Engineer: The target is a polymerase nucleotidyl transferase domain-containing protein from unclassified Planctomycetota, possibly just one domain of it.

Target sequence: MPVRSTGSADMQMSAEEHDALSRVAQALRDRFGAKEVILYGSAARGQLDEESDIDLLVVLPRMDWEIQKQIIGVCFEAQLVCGRVFSATCFTTQEMASSPLRSSPLVLAARREGQDL

Starting nanobody, numbered sequentially along the chain: QVQLVESGGSLVQPGGSLRLSCAASGRTDSINAMGWFRQAPGKEREFVAAILWMIGRTNYADSAKGRFTLSRDNTKNTVYLQMNSLKPDDTAVYYCAATTHVTTYLYEELVKYWGQGTQVTVSS

Predicted structure:
Amino acid sequence: MPVRSTGSADMQMSAEEHDALSRVAQALRDRFGAKEVILYGSAARGQLDEESDIDLLVVLPRMDWEIQKQIIGVCFEAQLVCGRVFSATCFTTQEMASSPLRSSPLVLAARREGQDL
Amino acid sequence: QVQLVESGGSLVQPGGSLRLSCAASGRTDSINAMGWFRQAPGKEREFVAAILWMIGRTNYADSAKGRFTLSRDNTKNTVYLQMNSLKPDDTAVYYCAATTHVTTYLYEELVKYWGQGTQVTVSS
């Protein structure tokens, strides 16, 4: 894949992985109403290696058991296509508005280093 | 709404083996991941191993890889930690932990239910 920039993140992901990530992010927004889909961790830092997951923090308006199953399914399908594990951690908009979890180390790190897709 | 009960902690000699179990009861259908943390005297609690409930994938801390095996009994909402080749550095209180959040890694900040702990002591 020809790359016009020297950005580390572009150089670290294969074309197949990037396409799968785009499809996962689109599905999260279109099917589940996700308000944020944040890529973080080693992929966002341009430090992805063979054993690293693609880490996503997802904020969506509601969560129930059926939505959980479907999100896990979306991530699993992406893994089947590109061979890379997609690691999603999900929060609701209510949790981000009023829960102490909004200030947790995980959320703060994702917001500091992450890329909203 | 979920209670976690650990068992199996004991005194063992270096090089020995021990199997811990953690039984979950109550509203266990909300559990998305379950696993173990440990806390040695004077140290912060640290992740040991976890299993993702829906897909059965396990994750291990580097200190546990190759020596510890996490498994589950699907019919009993129970996880087991088989600990082999035990070293004095493994001496700690081992805590069962569970989360209801969708996640692929059991972050300590997402743990919603903790067990009371079971003591493992590795000494001659």

Analyst: All the structures and binding effects here come from computation, not from laboratory measurement.

Engineer: If we swap in E109F/L110D, does the binder hold the target any differently?

Analyst: Yes, it is predicted to lose hold. In the binder's CDR3, an acid becomes aromatic and its hydrophobic neighbour becomes an acid. Neither this mutant nor the starting design has a reliable pose, so contacts cannot explain the drop.

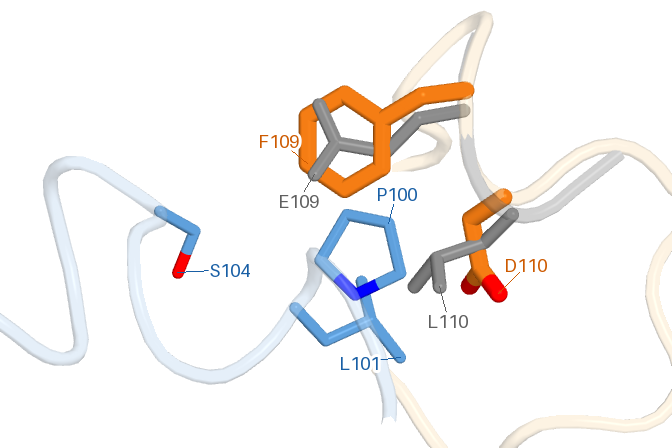
E109F/L110D near target Pro100, Leu101 and Ser104, with the old binder overlaid on the new pose, old side chains gray, new ones orange and target residues blue. The close-ups each come from a single predicted structure, whose polar contacts are dashed; the text goes by what most predictions agree on, which may be fewer bonds.

Engineer: Is R57K/V102L/Y107V/E109P a better binder than the running best?

Analyst: No, it is predicted to be poorer. CDR2 keeps its positive charge, while CDR3 gains a longer aliphatic side chain, loses an aromatic ring and trades an acid for a rigid proline. Its placement is uncertain, and no single change can be blamed.

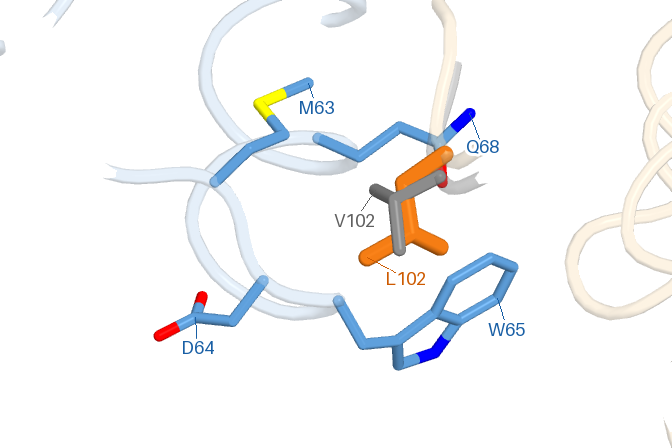
V102L near target Met63, Asp64, Trp65 and Gln68, with the old binder overlaid.

Engineer: Verdict on L110M?

Analyst: Detrimental, by prediction. Methionine keeps this CDR3 position hydrophobic but is unbranched and more flexible than leucine. Without a dependable pose, I cannot connect that difference to the target.

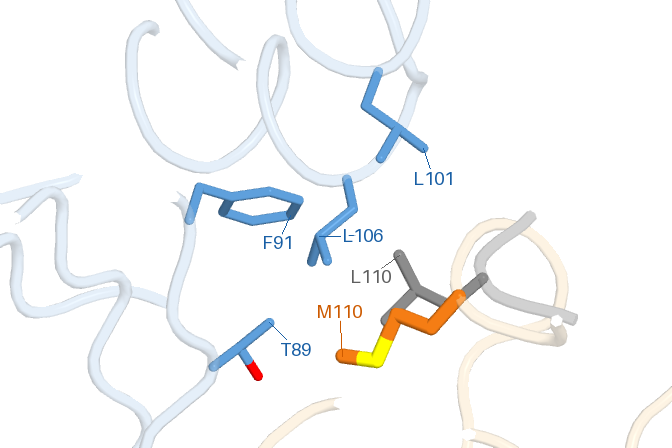
L110M with target Thr89, Phe91, Leu101 and Leu106.

Engineer: Is D29S/T104V/Y107K/L110G predicted to be the better binder here?

Analyst: No, predicted worse. CDR1 loses an acid, and CDR3 loses a hydroxyl, exchanges a ring for a positive charge and gives up the leucine side chain. The binder still has no well-defined position on the target.

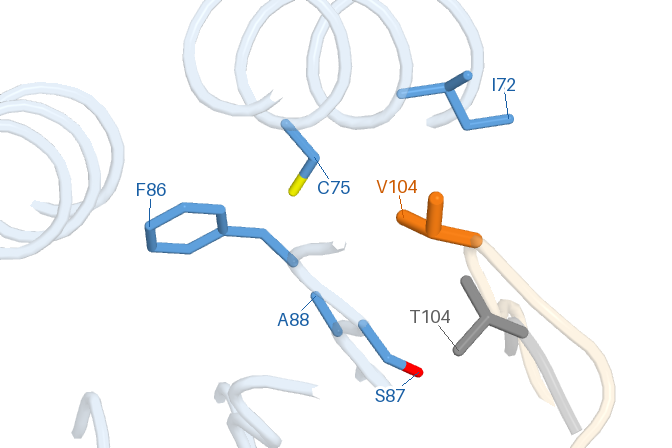
T104V with target Ile72, Cys75, Phe86, Ser87 and Ala88.

Engineer: Any binding benefit from D29E/T103I/E109Q/L110V?

Analyst: None, it is a predicted liability. The CDR1 acid gets longer, while in CDR3 a threonine turns hydrophobic, an acid turns neutral and the leucine shrinks. There are no trustworthy contacts to say which matters.

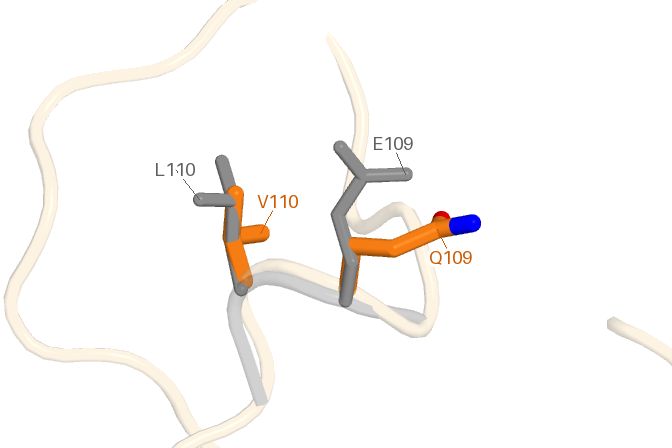
E109Q/L110V with the old binder overlaid and no target residue close enough to draw.

Engineer: What's the verdict on M54E/T103Y?

Analyst: Unfavourable, with weaker predicted binding. It puts a charge in place of a hydrophobic CDR2 side chain and a bulky ring in place of a small CDR3 one. Either could matter, but the pose remains unresolved.

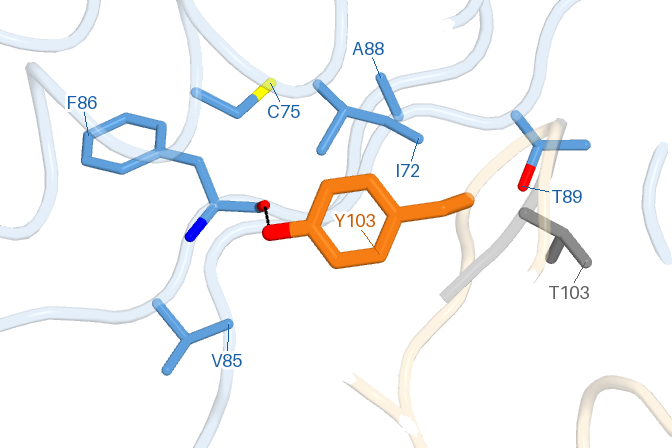
T103Y with target Ile72, Cys75, Val85, Phe86, Ala88 and Thr89.

Engineer: Does D29A/H101N/V102I/L110I change the binder's hold?

Analyst: Yes, its modelled hold weakens. The CDR1 acid becomes a small alanine, and CDR3 trades histidine for an amide and reshapes two aliphatic side chains. These fairly mild substitutions leave the binding mode undetermined too.

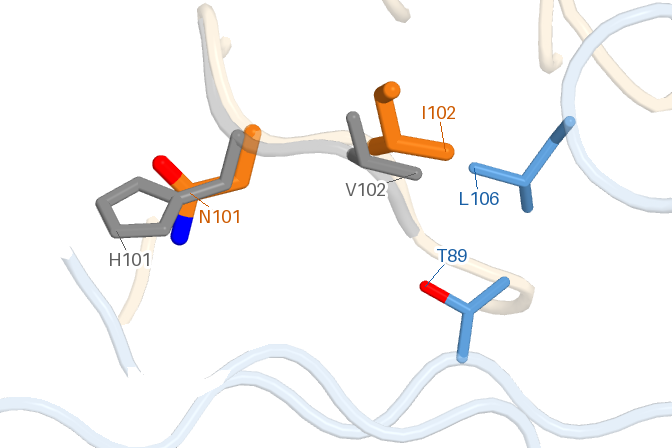
H101N/V102I near target Thr89 and Leu106, with the old binder overlaid.

Engineer: Does Y107I make a better binder than the running best?

Analyst: No, a poorer one in the prediction. Isoleucine lacks both the ring and the hydroxyl of this CDR3 tyrosine, though the pose is too uncertain to show what either does.

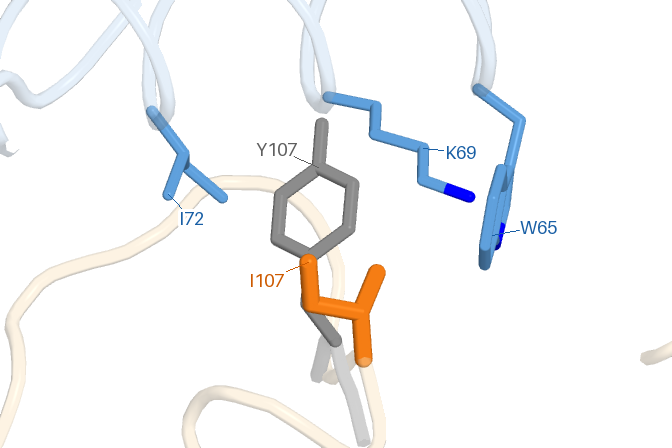
Y107I near target Trp65, Lys69 and Ile72, with the old binder overlaid.

Engineer: Verdict on E109Q alone?

Analyst: Predicted to be detrimental. Glutamine keeps roughly the shape of this CDR3 glutamate without its charge. That hints that the acid is useful, but no reliable contact backs it up. The starting design remains the running best.

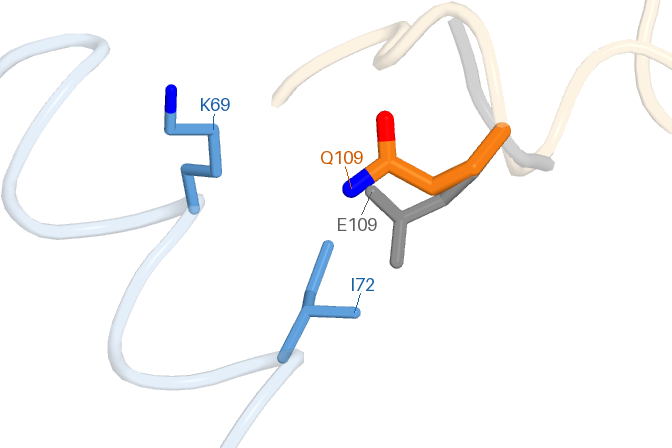
E109Q near target Lys69 and Ile72, with the old binder overlaid.

Engineer: Is D29F/L52Q predicted to bind better?

Analyst: Yes, predicted far better, and the binder now settles into a defined pose. Its Phe29, in CDR1, has no lasting contact with the target, and its Gln52, in CDR2, only grazes target Ile72. Those contacts don't explain so large a gain. The changes may influence how the loops sit, but I cannot separate their effects. Both go into the running best.

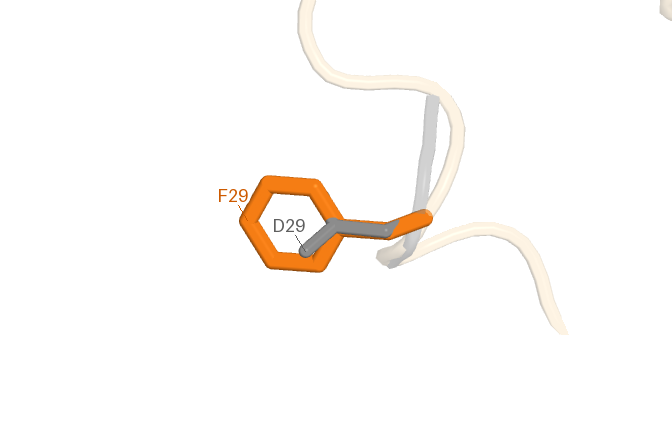
D29F, with no target residue close enough to draw.

Engineer: Any binding benefit from adding Y105V?

Analyst: None, it is a large predicted liability. The binder's Tyr105, in CDR3, hydrogen-bonds to Asp53 in a target loop. Valine is short and has no polar group, and it makes no consistent contact. Binder Met54 picks up packing against target Trp65, which evidently does not compensate. Position 105 seems to need a side chain that can reach the acid and donate a hydrogen bond.

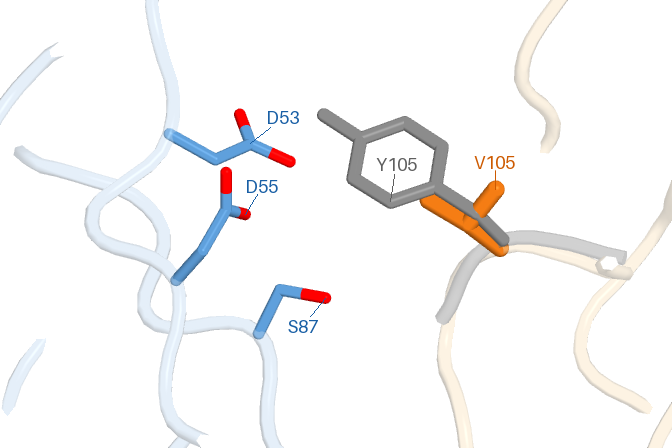
Y105V with target Asp53, Asp55 and Ser87.

Engineer: What's the verdict on T104W?

Analyst: Favourable: predicted binding improves greatly. The binder's Thr104, in CDR3, hydrogen-bonds to target Ser87 and rests against it. Tryptophan gives up that bond but spreads across Ile72 and Cys75 on a target helix and Ser87 and Ala88 on a strand. Covering this largely nonpolar patch is probably worth much more than the small polar contact.

CDR2 adjusts as well. Binder Ile55 now meets target Ile72, and binder Arg57 trades a hydrogen bond to target Gln79 for a salt bridge with target Asp53. Trp104 is carried forward.

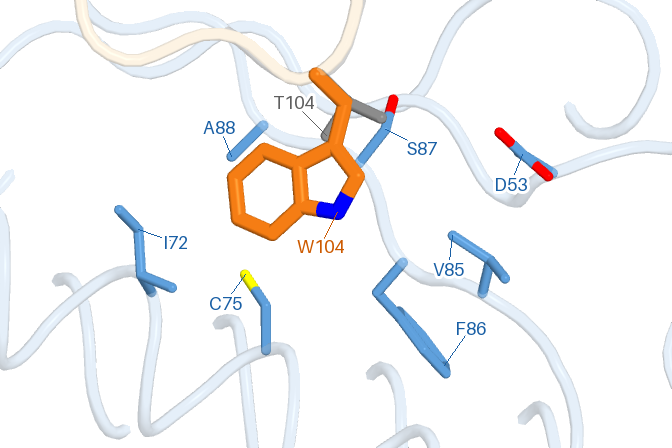
T104W with target Asp53, Ile72, Cys75, Val85, Phe86, Ser87 and Ala88.

Engineer: If we swap in N32P, does the binder hold on any differently?

Analyst: Not really, the prediction is about the same. The binder's Asn32, in CDR1, hydrogen-bonds to Gln68 on the target helix, and proline lies against that residue instead. The bond appears dispensable, at least when packing replaces it. The running best stays as it is.

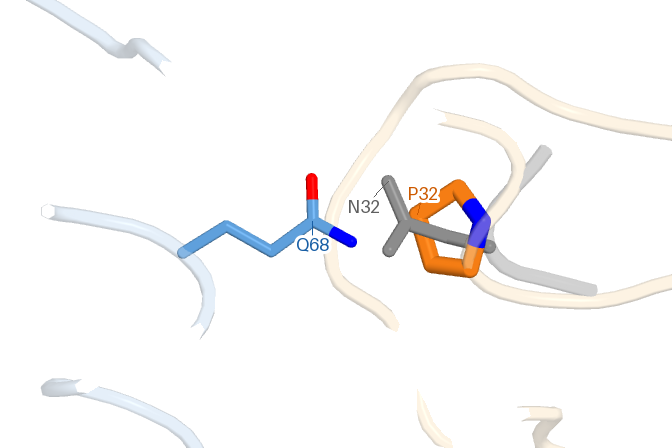
N32P with target Gln68.

Engineer: Is T103S/Y105L a better binder than the running best?

Analyst: No, it is predicted to be far poorer. In CDR3, serine keeps the hydrogen bond from binder Thr103 to target Thr89 but, lacking the methyl group, loses the packing there. Leucine at 105 loses both the tyrosine's bond to target Asp53 and its contact with target Ser87. Binder His101 also stops packing against target Glu95.

The valine result makes position 105 the likelier culprit, since this is another nonpolar side chain facing an acid, but the serine may contribute.

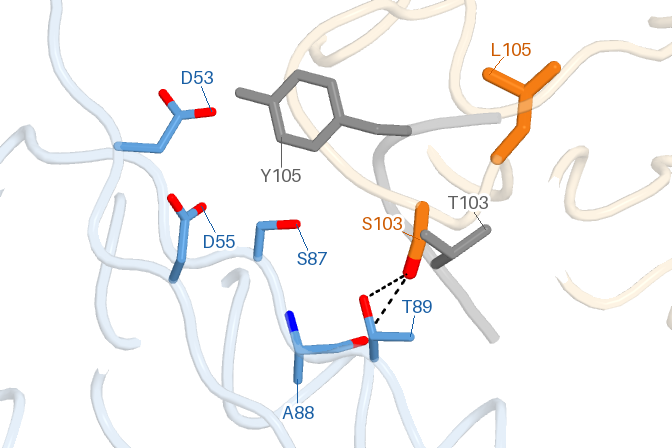
T103S/Y105L with target Asp53, Asp55, Ser87, Ala88 and Thr89.

Engineer: Verdict on N32P/A33L/R57S/Y105R?

Analyst: Beneficial, by prediction. Where binder Tyr105 offers a hydrogen bond to target Asp53 and packing on Ser87, arginine forms salt bridges with both Asp53 and Asp55. Its broad, positively charged tip suits neighbouring acids. Binder Ser57 gives up Arg57's salt bridge to Asp53 and its contact with target Val85, so Asp53 effectively changes partners.

In CDR1, binder Pro32 again replaces the bond to target Gln68 with packing, and position 33 stays off the target as either alanine or leucine. The binder's framework Lys65 also gains a salt bridge with target Glu51. Arg105 is a plausible source of the gain, but it is not isolated. All four changes are carried forward.

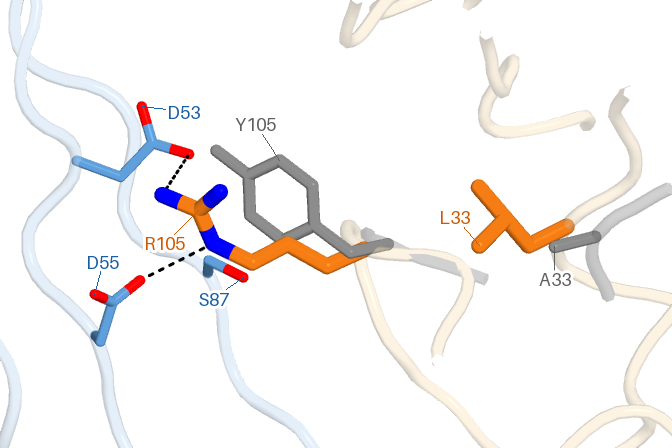
Y105R and A33L, with target Asp53, Asp55 and Ser87.

Engineer: Is F29Y/P32L/T100N/R105K predicted to be the better binder?

Analyst: No, predicted far worse. Binder Lys105 keeps the salt bridge to target Asp55 but merely rests against Asp53, and binder His101 loses its packing on target Glu95. In CDR1, Tyr29 brushes target Trp65, which phenylalanine does not, and Leu32 adds Trp65 to the Gln68 contact that proline makes. Binder position 100, in CDR3, only skims Gln68 with either side chain.

Lysine's compact tip may be less able to span both acids, though four changes at once leave the cause open. The added CDR1 contacts do not rescue the mutant.

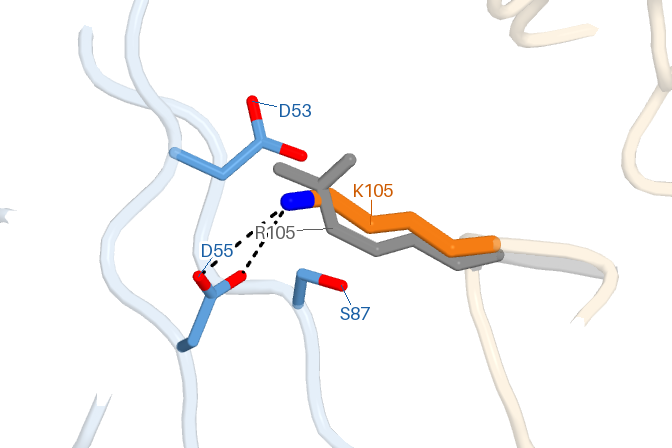
R105K with target Asp53, Asp55 and Ser87.

Engineer: Any binding benefit from W104L?

Analyst: None, it is a predicted liability. In the running best, binder Trp104 covers target Ile72, Cys75, Val85, Ser87 and Ala88. Leucine reaches only Ser87, and the salt bridge from binder Lys65 to target Glu51 disappears. Hydrophobicity alone seems insufficient here: like threonine, leucine is apparently too small to bridge helix and strand.

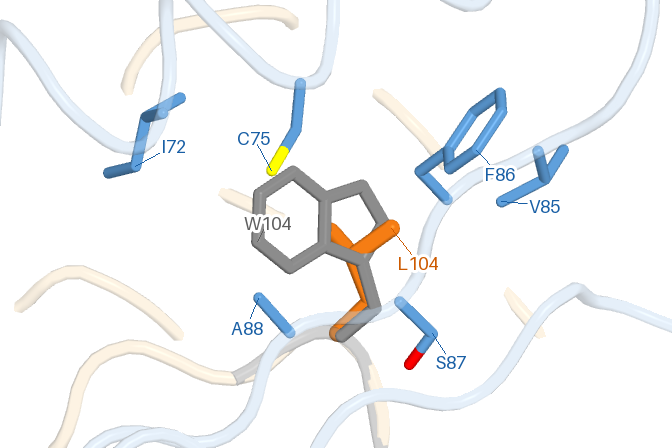
W104L with target Ile72, Cys75, Val85, Phe86, Ser87 and Ala88.

Engineer: Which design comes out best overall?

Analyst: The one carrying D29F/N32P/A33L/L52Q/R57S/T104W/Y105R. It is predicted to bind far better than the start, with a confidently modelled interface.

Its sequence: QVQLVESGGSLVQPGGSLRLSCAASGRTFSIPLMGWFRQAPGKEREFVAAIQWMIGSTNYADSAKGRFTLSRDNTKNTVYLQMNSLKPDDTAVYYCAATTHVTWRLYEELVKYWGQGTQVTVSS

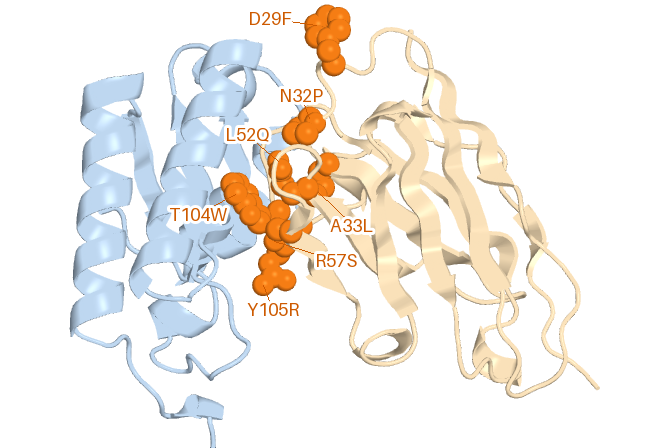
The whole final complex, with the target pale blue, the binder pale orange and side chains that differ from the start as orange spheres.

Engineer: What does this target want from a binder?

Analyst: The predictions favour an interface led by CDR3, with a large aromatic at binder position 104 to cover the patch between the target's helix and strand. Beside it they favour a long hydrogen-bond donor at 105, with arginine in the best design pairing with target Asp53 and Asp55.

The neighbouring binder residues follow the target strand. Thr103 bonds to and packs against Thr89, Val102 makes a backbone hydrogen bond with Cys90 while touching Met63 and Gln68, and His101 meets Phe91 and bonds to Glu95. Further along, binder Tyr107 bonds to target Tyr40 and packs on Thr89 and Leu106, binder Glu109 bonds to the Leu106 backbone, and binder Leu110 sits against target Phe91 and Leu101. Single changes at those last three positions all lower predicted binding, though only in the starting design, whose pose is uncertain.

Outside CDR3, binder Gln52, Met54 and Ile55 supply packing around target Ile72, binder Pro32 rests on target Gln68, and binder Lys65 pairs with target Glu51. The predictions argue against shrinking position 104, against aliphatic side chains at 105, and, less firmly, against treating lysine as a substitute for arginine there.